# Tuning a minibinder to a helical patch on tryptophanase

A tryptophan near the start of the target chain is this site's most distinctive residue, sharing a helical surface with a phenylalanine, several small side chains and a few charges. The target is tryptophanase from Mycolicibacterium iranicum, possibly just one domain of it, and the binder is a 94-residue minibinder.

Target: MLESELAWHLADEYGDRFTAADRSTVFVHIGAGDFAEAISFLLEVCARQRISLTAEALASLTEWLRVYDRSADFGAAVARVAG

Starting binder: SDEELVEELEKIFKEIEEIIEFLIVLVAKRDPSLARYLERQLDEMDDIGDQAKEGNLEKGVKQMEKVKANFEDLYEDYKDDDDDDGKKKKKKKN

Co-folded model of the target and the binder:
């Protein structure tokens, strides 16, 4: 899955649970092409709101960290929403 | 000056809405997940605009200009594939 597609998918699946301000922030990042930033912000919101991600979403995020070499920058964020 | 920045934001949001409407039509066959996401964002554009006006207005204008430019590039990439018989160099997705 492309990083852009992961960002769009997560925003589409979880965005209804966010505040309007947080949905707008995700949209701006995605619209600007800042997909890693969009995913990172989305994860922060999910952690803050205690939104549980599906096993499929966590698997996609784990593959994203590996395929796009994002573990150094975003591995902790993914771990926070997994635990 | 804040009033001028708000007017500029409103203009940019209207332009972005128009680009999104065209993009949805262009991408629907090749990238239906993007088309669905854009349709949802189009429905929320009033809220997105309200949030931008409550923040730093200069930052908001700069961010929305980047969003507009990115969607314009995306629109041209998809339009060239539709209108051109495959000769034109495409712009990669940002």
């Amino acid at each position: 899955m492309l990083e852009s597609e992961l960002a769009w998918h997560l925003a589409d699946e979880y965005g209804d649970r966010f505040t309007a301000a947080d949905r707008s922030t995700v949209f701006v990042h995605i619209g600007a092409g800042d997909f890693a930033e969009a995913i990172s912000f989305l994860l922060e919101v999910c952690a803050r709101q205690r939104i549980s991600l599906t096993a499929e979403a966590l698997a996609s995020l784990t593959e994203w960290l590996r395929v796009y070499d994002r573990s150094a920058d975003f591995g902790a964020a993914v771990a926070r929403v997994a635990g | 000056s804040d009033e001028e920045l708000v007017e500029e934001l409103e203009k940019i949001f209207k332009e972005i809405e128009e680009i999104i409407e065209f993009l949805i039509v262009l991408v629907a066959k090749r990238d239906p997940s993007l088309a669905r996401y854009l349709e949802r964002q189009l429905d929320e554009m009033d809220d997105i605009g309200d949030q931008a006006k409550e923040g730093n207005l200069e930052k908001g204008v700069k961010q929305m200009e980047k969003v507009k430019a990115n969607f314009e590039d995306l629109y041209e990439d998809y339009k060239d594939d539709d209108d051109d018989d495959g000769k034109k160099k495409k712009k990669k997705k940002n």

Every structure and every change in binding here is predicted, not measured. Each design mutates the incumbent, the best binder so far. Residues belong to the binder unless marked as the target's.

## The salt bridges and the third helix

With E44->D and K66->W, predicted binding comes out far weaker than for the incumbent. E44 in helix 2 forms a salt bridge with target R23, while K66 in helix 3 pairs with target D34 and rests against target A32. The variant has no reliable placement. Shortening one charged side chain and replacing the other with a neutral ring plausibly endangers both bridges.

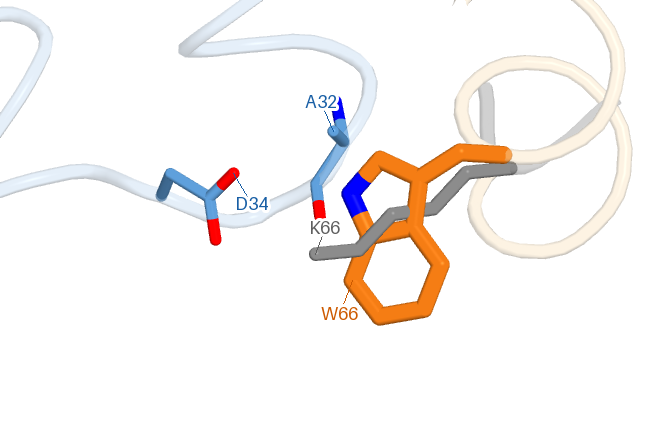
K66->W overlaid on the earlier pose near target A32 and D34, with the old side chain gray, the new one orange and target residues blue. Here and below, any dashes link polar atoms that lie close in one sampled model; a bond that most other predictions lack is treated as absent in the text.

Computed binding after D31->E, Q63->M and V67->T is far worse than the incumbent's, and the binder's position is uncertain. Loop residue 31, near target E5, keeps its like charge. Q63 lies against target V28, and V67 covers target V28, G31 and A32. Threonine's hydroxyl may suit that nonpolar patch poorly, though its effect is not isolated.

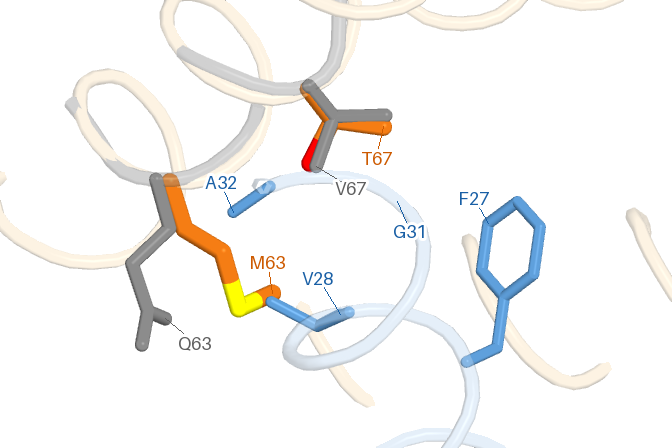
V67->T and Q63->M overlaid on the earlier pose beside target F27, V28, G31 and A32.

With S33->N, E44->P and Q51->S in place, predicted binding falls. S33 has no steady contact, but Q51 meets target A21 and S24. Proline removes the charge that pairs with target R23 and probably disturbs helix 2, although no dependable pose emerges to confirm this.

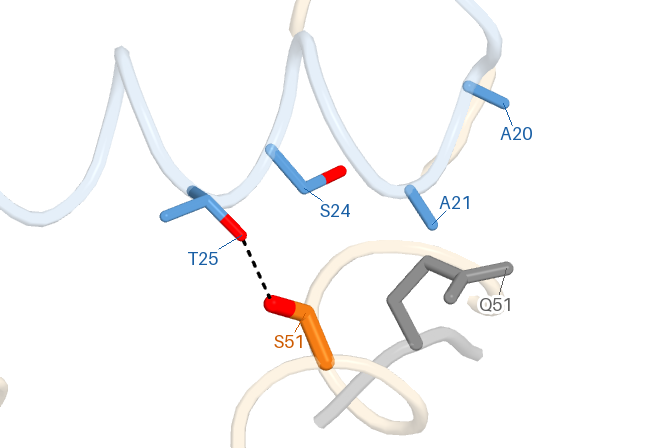
Q51->S near target A20, A21, S24 and T25.

With I20->A, E44->T, D47->E and V67->E, modelled binding comes out much weaker, with no convincing placement. I20 only grazes target F27, as D47 does target S24. Likelier causes are losing the E44 salt bridge and pushing a carboxylate onto the nonpolar patch beneath V67.

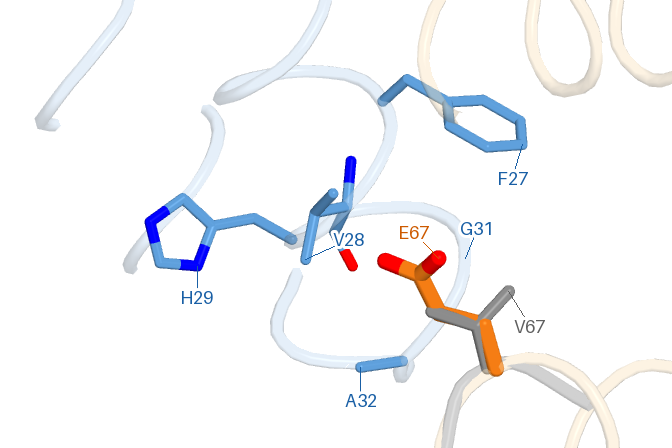
V67->E overlaid on the earlier pose near target V28, G31 and A32.

Predicted binding after N70->F alone is far worse than the incumbent's. N70 sits against target G31 and A32 and hydrogen-bonds to the glycine's backbone. Phenylalanine cannot make that bond and may be too bulky here; the variant finds no clear binding position.

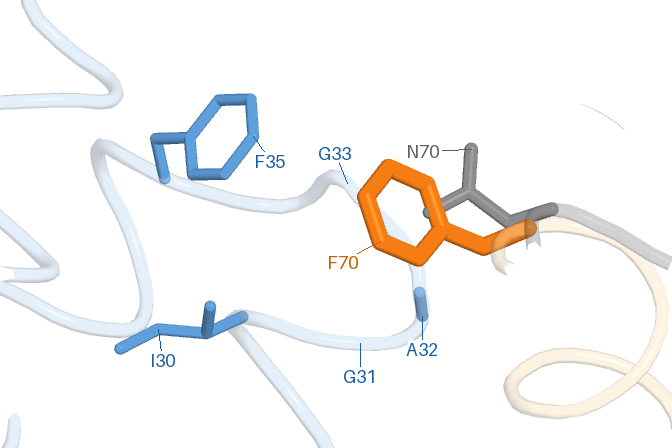
N70->F overlaid on the earlier pose beside target G31, A32 and G33.

## Around the target's F27 and W8

With D31->N and I48->F in place, predicted binding rises, and this design becomes the incumbent. N31 sheds the negative charge near target E5 and brushes target W8. F48 keeps isoleucine's contacts with target S24 and F27 and also reaches target R23, while Q51 loses target S24. Either reduced repulsion or broader packing could account for the gain.

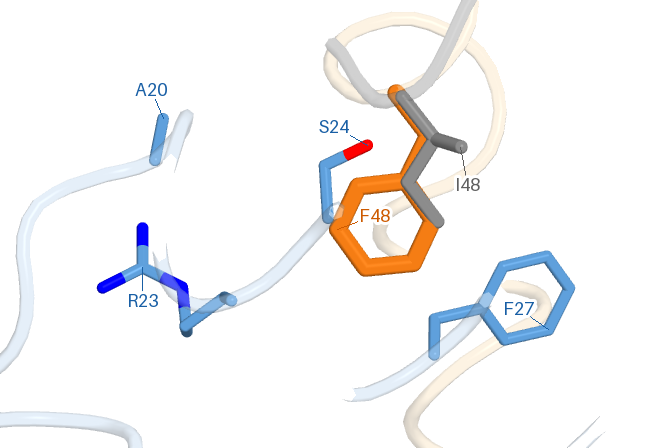
I48->F among target A20, R23, S24 and F27.

With M64->Q, computed binding comes out far weaker than for the incumbent, and the pose is unresolved. M64 in helix 3 only skims target F27 and V28, so its contacts hardly explain the loss. It may support the binder's own helix packing, where a polar amide would fit poorly.

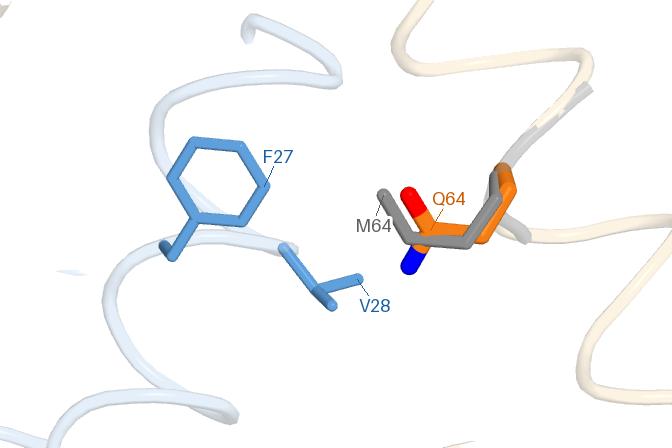
M64->Q near target F27 and V28.

Predicted binding after Y37->A is also far worse. The tyrosine, in helix 2, lies across target W8, A11 and I30. A methyl group cannot cover that hydrophobic surface, which probably explains why the variant has no trustworthy pose.

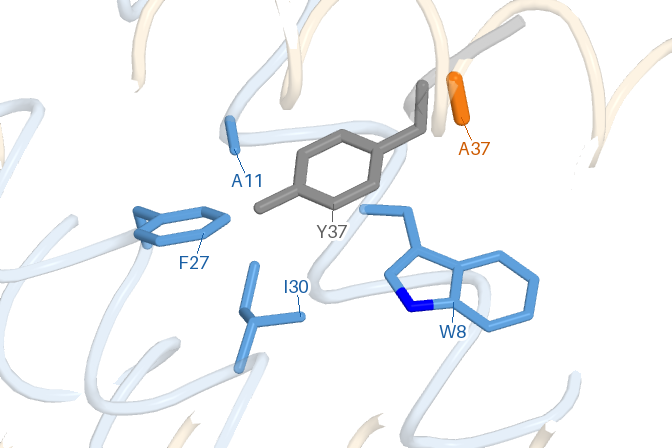
Y37->A overlaid on the earlier pose near target W8, A11, F27 and I30.

## Along the second helix and its neighbours

With R36->D, Q51->V, Q63->F and V67->A in place, modelled binding falls steeply and no placement is reliable. Aspartate replaces the salt-bridge partner of target D12 with a like charge, and alanine offers less cover for target G31 and A32. The changes facing target A21 (position 51) and target V28 (position 63) may contribute too.

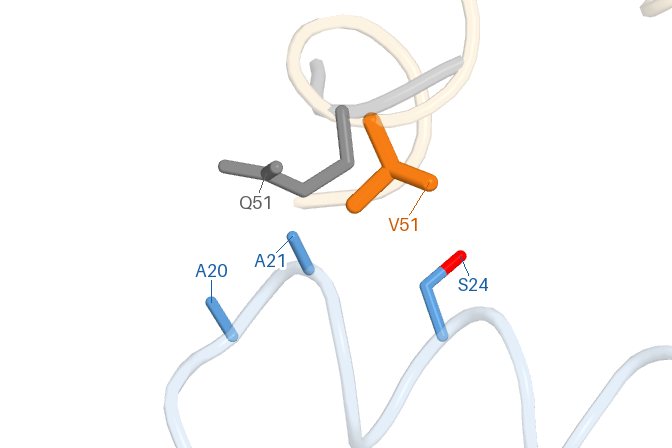
Q51->V overlaid on the earlier pose beside target A20, A21 and S24.

With Q51->L, predicted binding comes out stronger, giving a new incumbent. Glutamine rests against target A21, whereas leucine settles against target A20. A nonpolar side chain that favors helices plausibly suits these alanines better than an amide does.

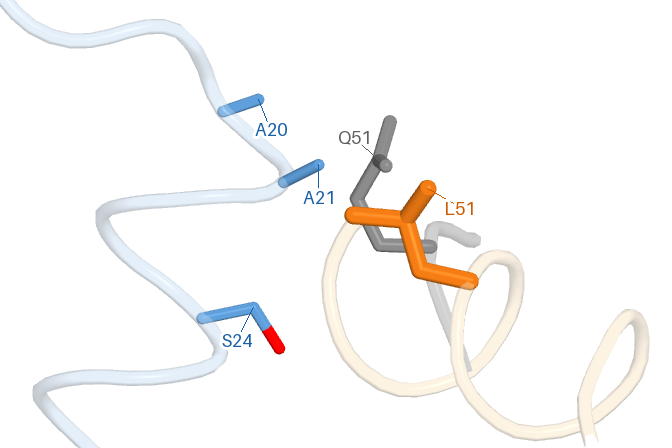
Q51->L beside target A20, A21 and S24.

Computed binding after E17->V, Q41->Y, F48->I and V67->I is better than the incumbent's, and all four carry forward. Q41 contacts only target F27; Y41 spans target W8, F27 and G31 and hydrogen-bonds to the phenylalanine's backbone. The restored I48 trades target R23 for target V28, I67 keeps valine's partners, and position 17 stays off the interface.

The pose also shifts. Y37 leaves target A11 and I30 and gains target D12, L38 reaches target W8, I20 loses target F27, and R40 nears the like-charged target R23. Y41 is an appealing explanation for the gain, but the mutations act together.

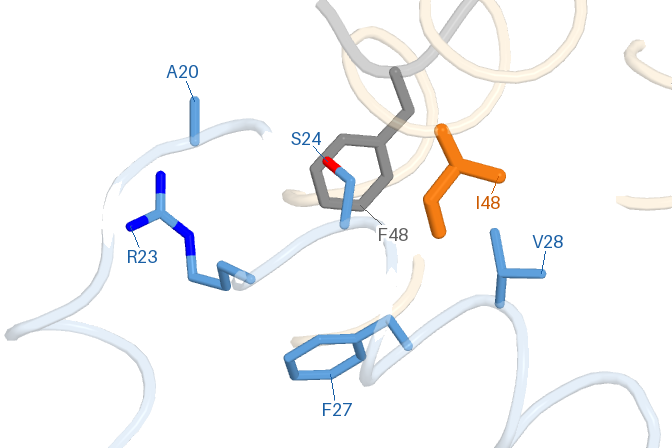
F48->I near target R23, S24, F27 and V28.

With L34->F, A52->L and K93->A in place, predicted binding rises again, and this design takes over. F34 sits firmly against target W8, which leucine only grazes. L52 gains a light contact with target V28, and tail residue 93 exchanges a faint touch on target S4 for one on target L2. Meanwhile F71 replaces L38 against target W8, and L51 gains target A21. More aromatic packing around the tryptophan may be what helps.

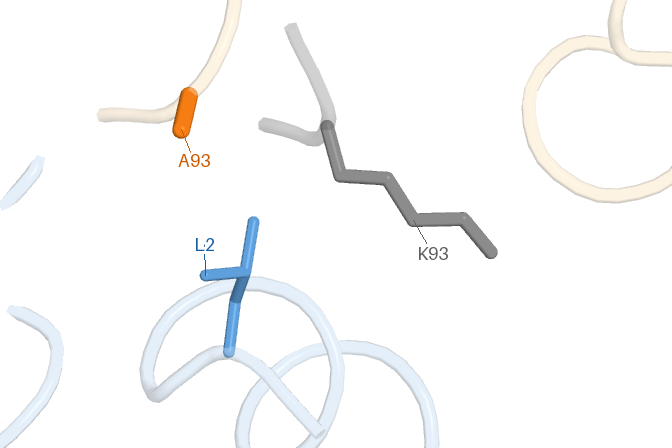
K93->A near target L2, with the old binder overlaid on the new pose.

With Y41->L and E44->F, modelled binding comes out weaker than for the incumbent. L41 still meets target F27 but loses target W8, G31 and the backbone hydrogen bond. F44 stays against target R23 and F27 without the salt bridge. I48 also loses target F27, and N70 its packing against target G31. Escaping the like charge of target D16 at position 44 apparently does not repay these losses.

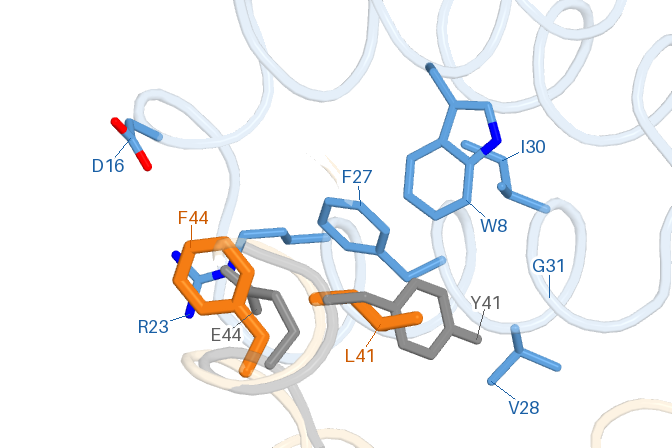
Y41->L and E44->F near target W8, D16, R23, F27 and G31.

Predicted binding after R36->S, E44->Q, L51->E and F71->Y is worse than the incumbent's. S36 abandons target D12, and Q44 holds target R23 by a hydrogen bond instead of a salt bridge. E51 keeps target A21 and S24 but loses target T25, Y71 keeps target G31 but loses target W8, and I48 leaves target V28. Both charge pairing and packing seem to suffer.

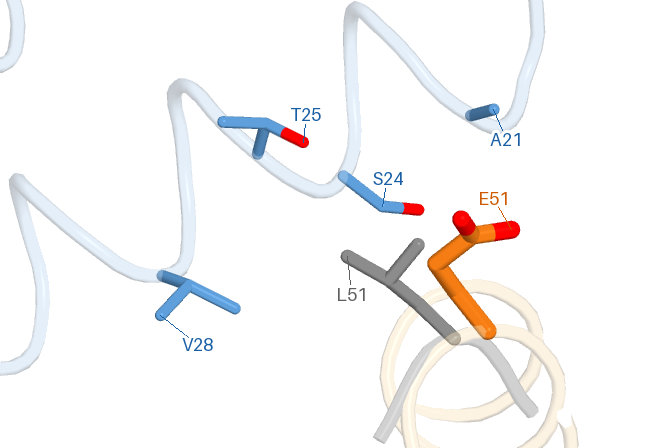
L51->E beside target A21, S24, T25 and V28.

With E44->R, D47->S, I48->Y and L51->P in place, computed binding falls sharply. R44 turns from target R23 to bridge target D12 and D16, while R36 loses its bridge to the former and R40 to the latter, so the new arginine seems merely to displace existing partners. S47 gives up aspartate's salt bridge with target R23, and Y48 retains only target F27. P51 touches target A20, A21 and S24 but probably strains the helix.

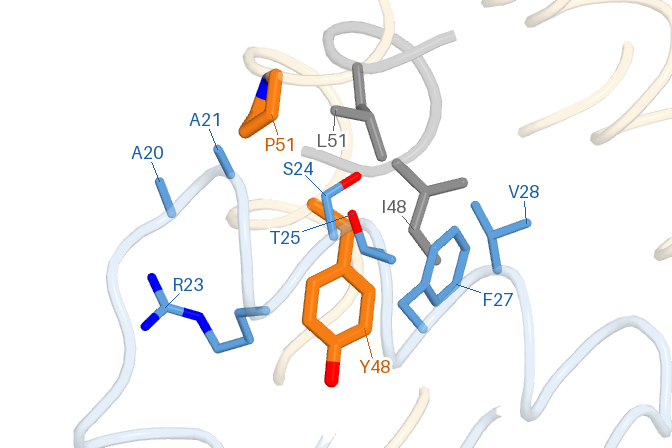
L51->P and I48->Y near target A20, A21, R23, S24 and F27.

## The rim of the interface

With S1->G, I12->L, K53->V and A93->L, predicted binding comes out about equal to the incumbent's, so none is kept. Positions 1, 12 and 53 have no steady target contact before or after, and L93 loses only a faint touch on target L2. Little changes at the interface, consistent with the level result.

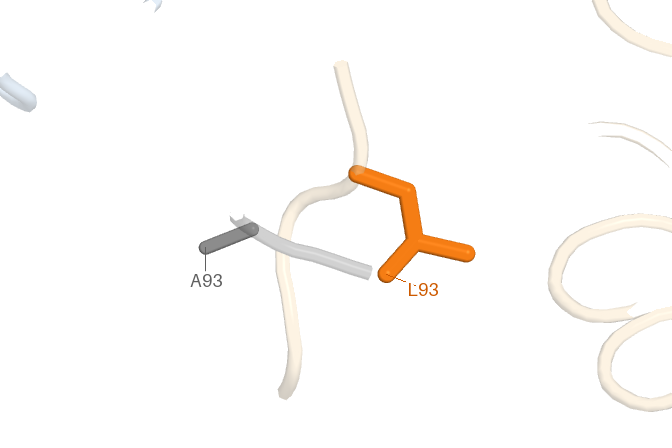
A93->L, with the old binder overlaid on the new pose and no target residue close enough to draw.

## What the target wants

The best design overall is the incumbent formed by adding L34->F, A52->L and K93->A to the earlier E17->V, D31->N, Q41->Y, Q51->L and V67->I. It has a confidently modelled interface and is predicted to bind far better than the start.

Final binder: SDEELVEELEKIFKEIVEIIEFLIVLVAKRNPSFARYLERYLDEMDDIGDLLKEGNLEKGVKQMEKIKANFEDLYEDYKDDDDDDGKKKKKKAN

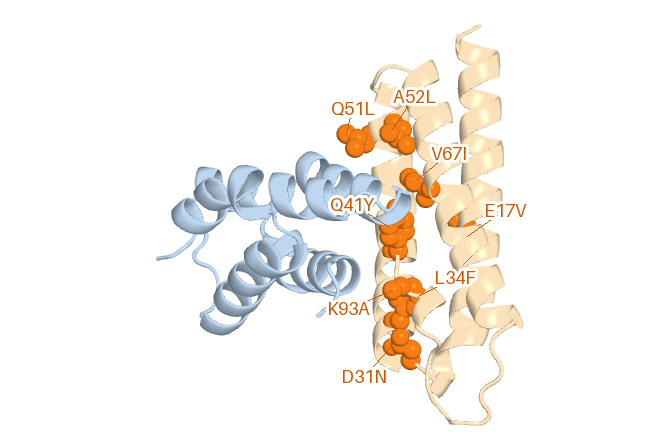
The final complex, with the target pale blue, the binder pale orange and side chains that differ from the start shown as orange spheres.

The predictions favor aromatic side chains around target W8: F34, Y37, Y41 and F71, with Y41 also bonding to the backbone of target F27. They favor aliphatic ones over the target's small residues from A21 to A32: I48, L51 and I67. Single mutations give the clearest evidence, supporting tyrosine at 37, leucine at 51, methionine at 64 and the hydrogen-bonding asparagine at 70.

Complementary charges border this core. R36 and R40 face target D12, R40 also reaches target D16, E44 and D47 pair with target R23, and K66 pairs with target D34. Every design that replaces E44 is predicted to bind worse, though each carries other mutations too.

The predictions argue against removing the ring at 37, making 64 polar or putting a bulky ring at 70. Less directly, they discourage breaking the salt bridges, placing proline in helix 2, and making position 67 smaller or polar.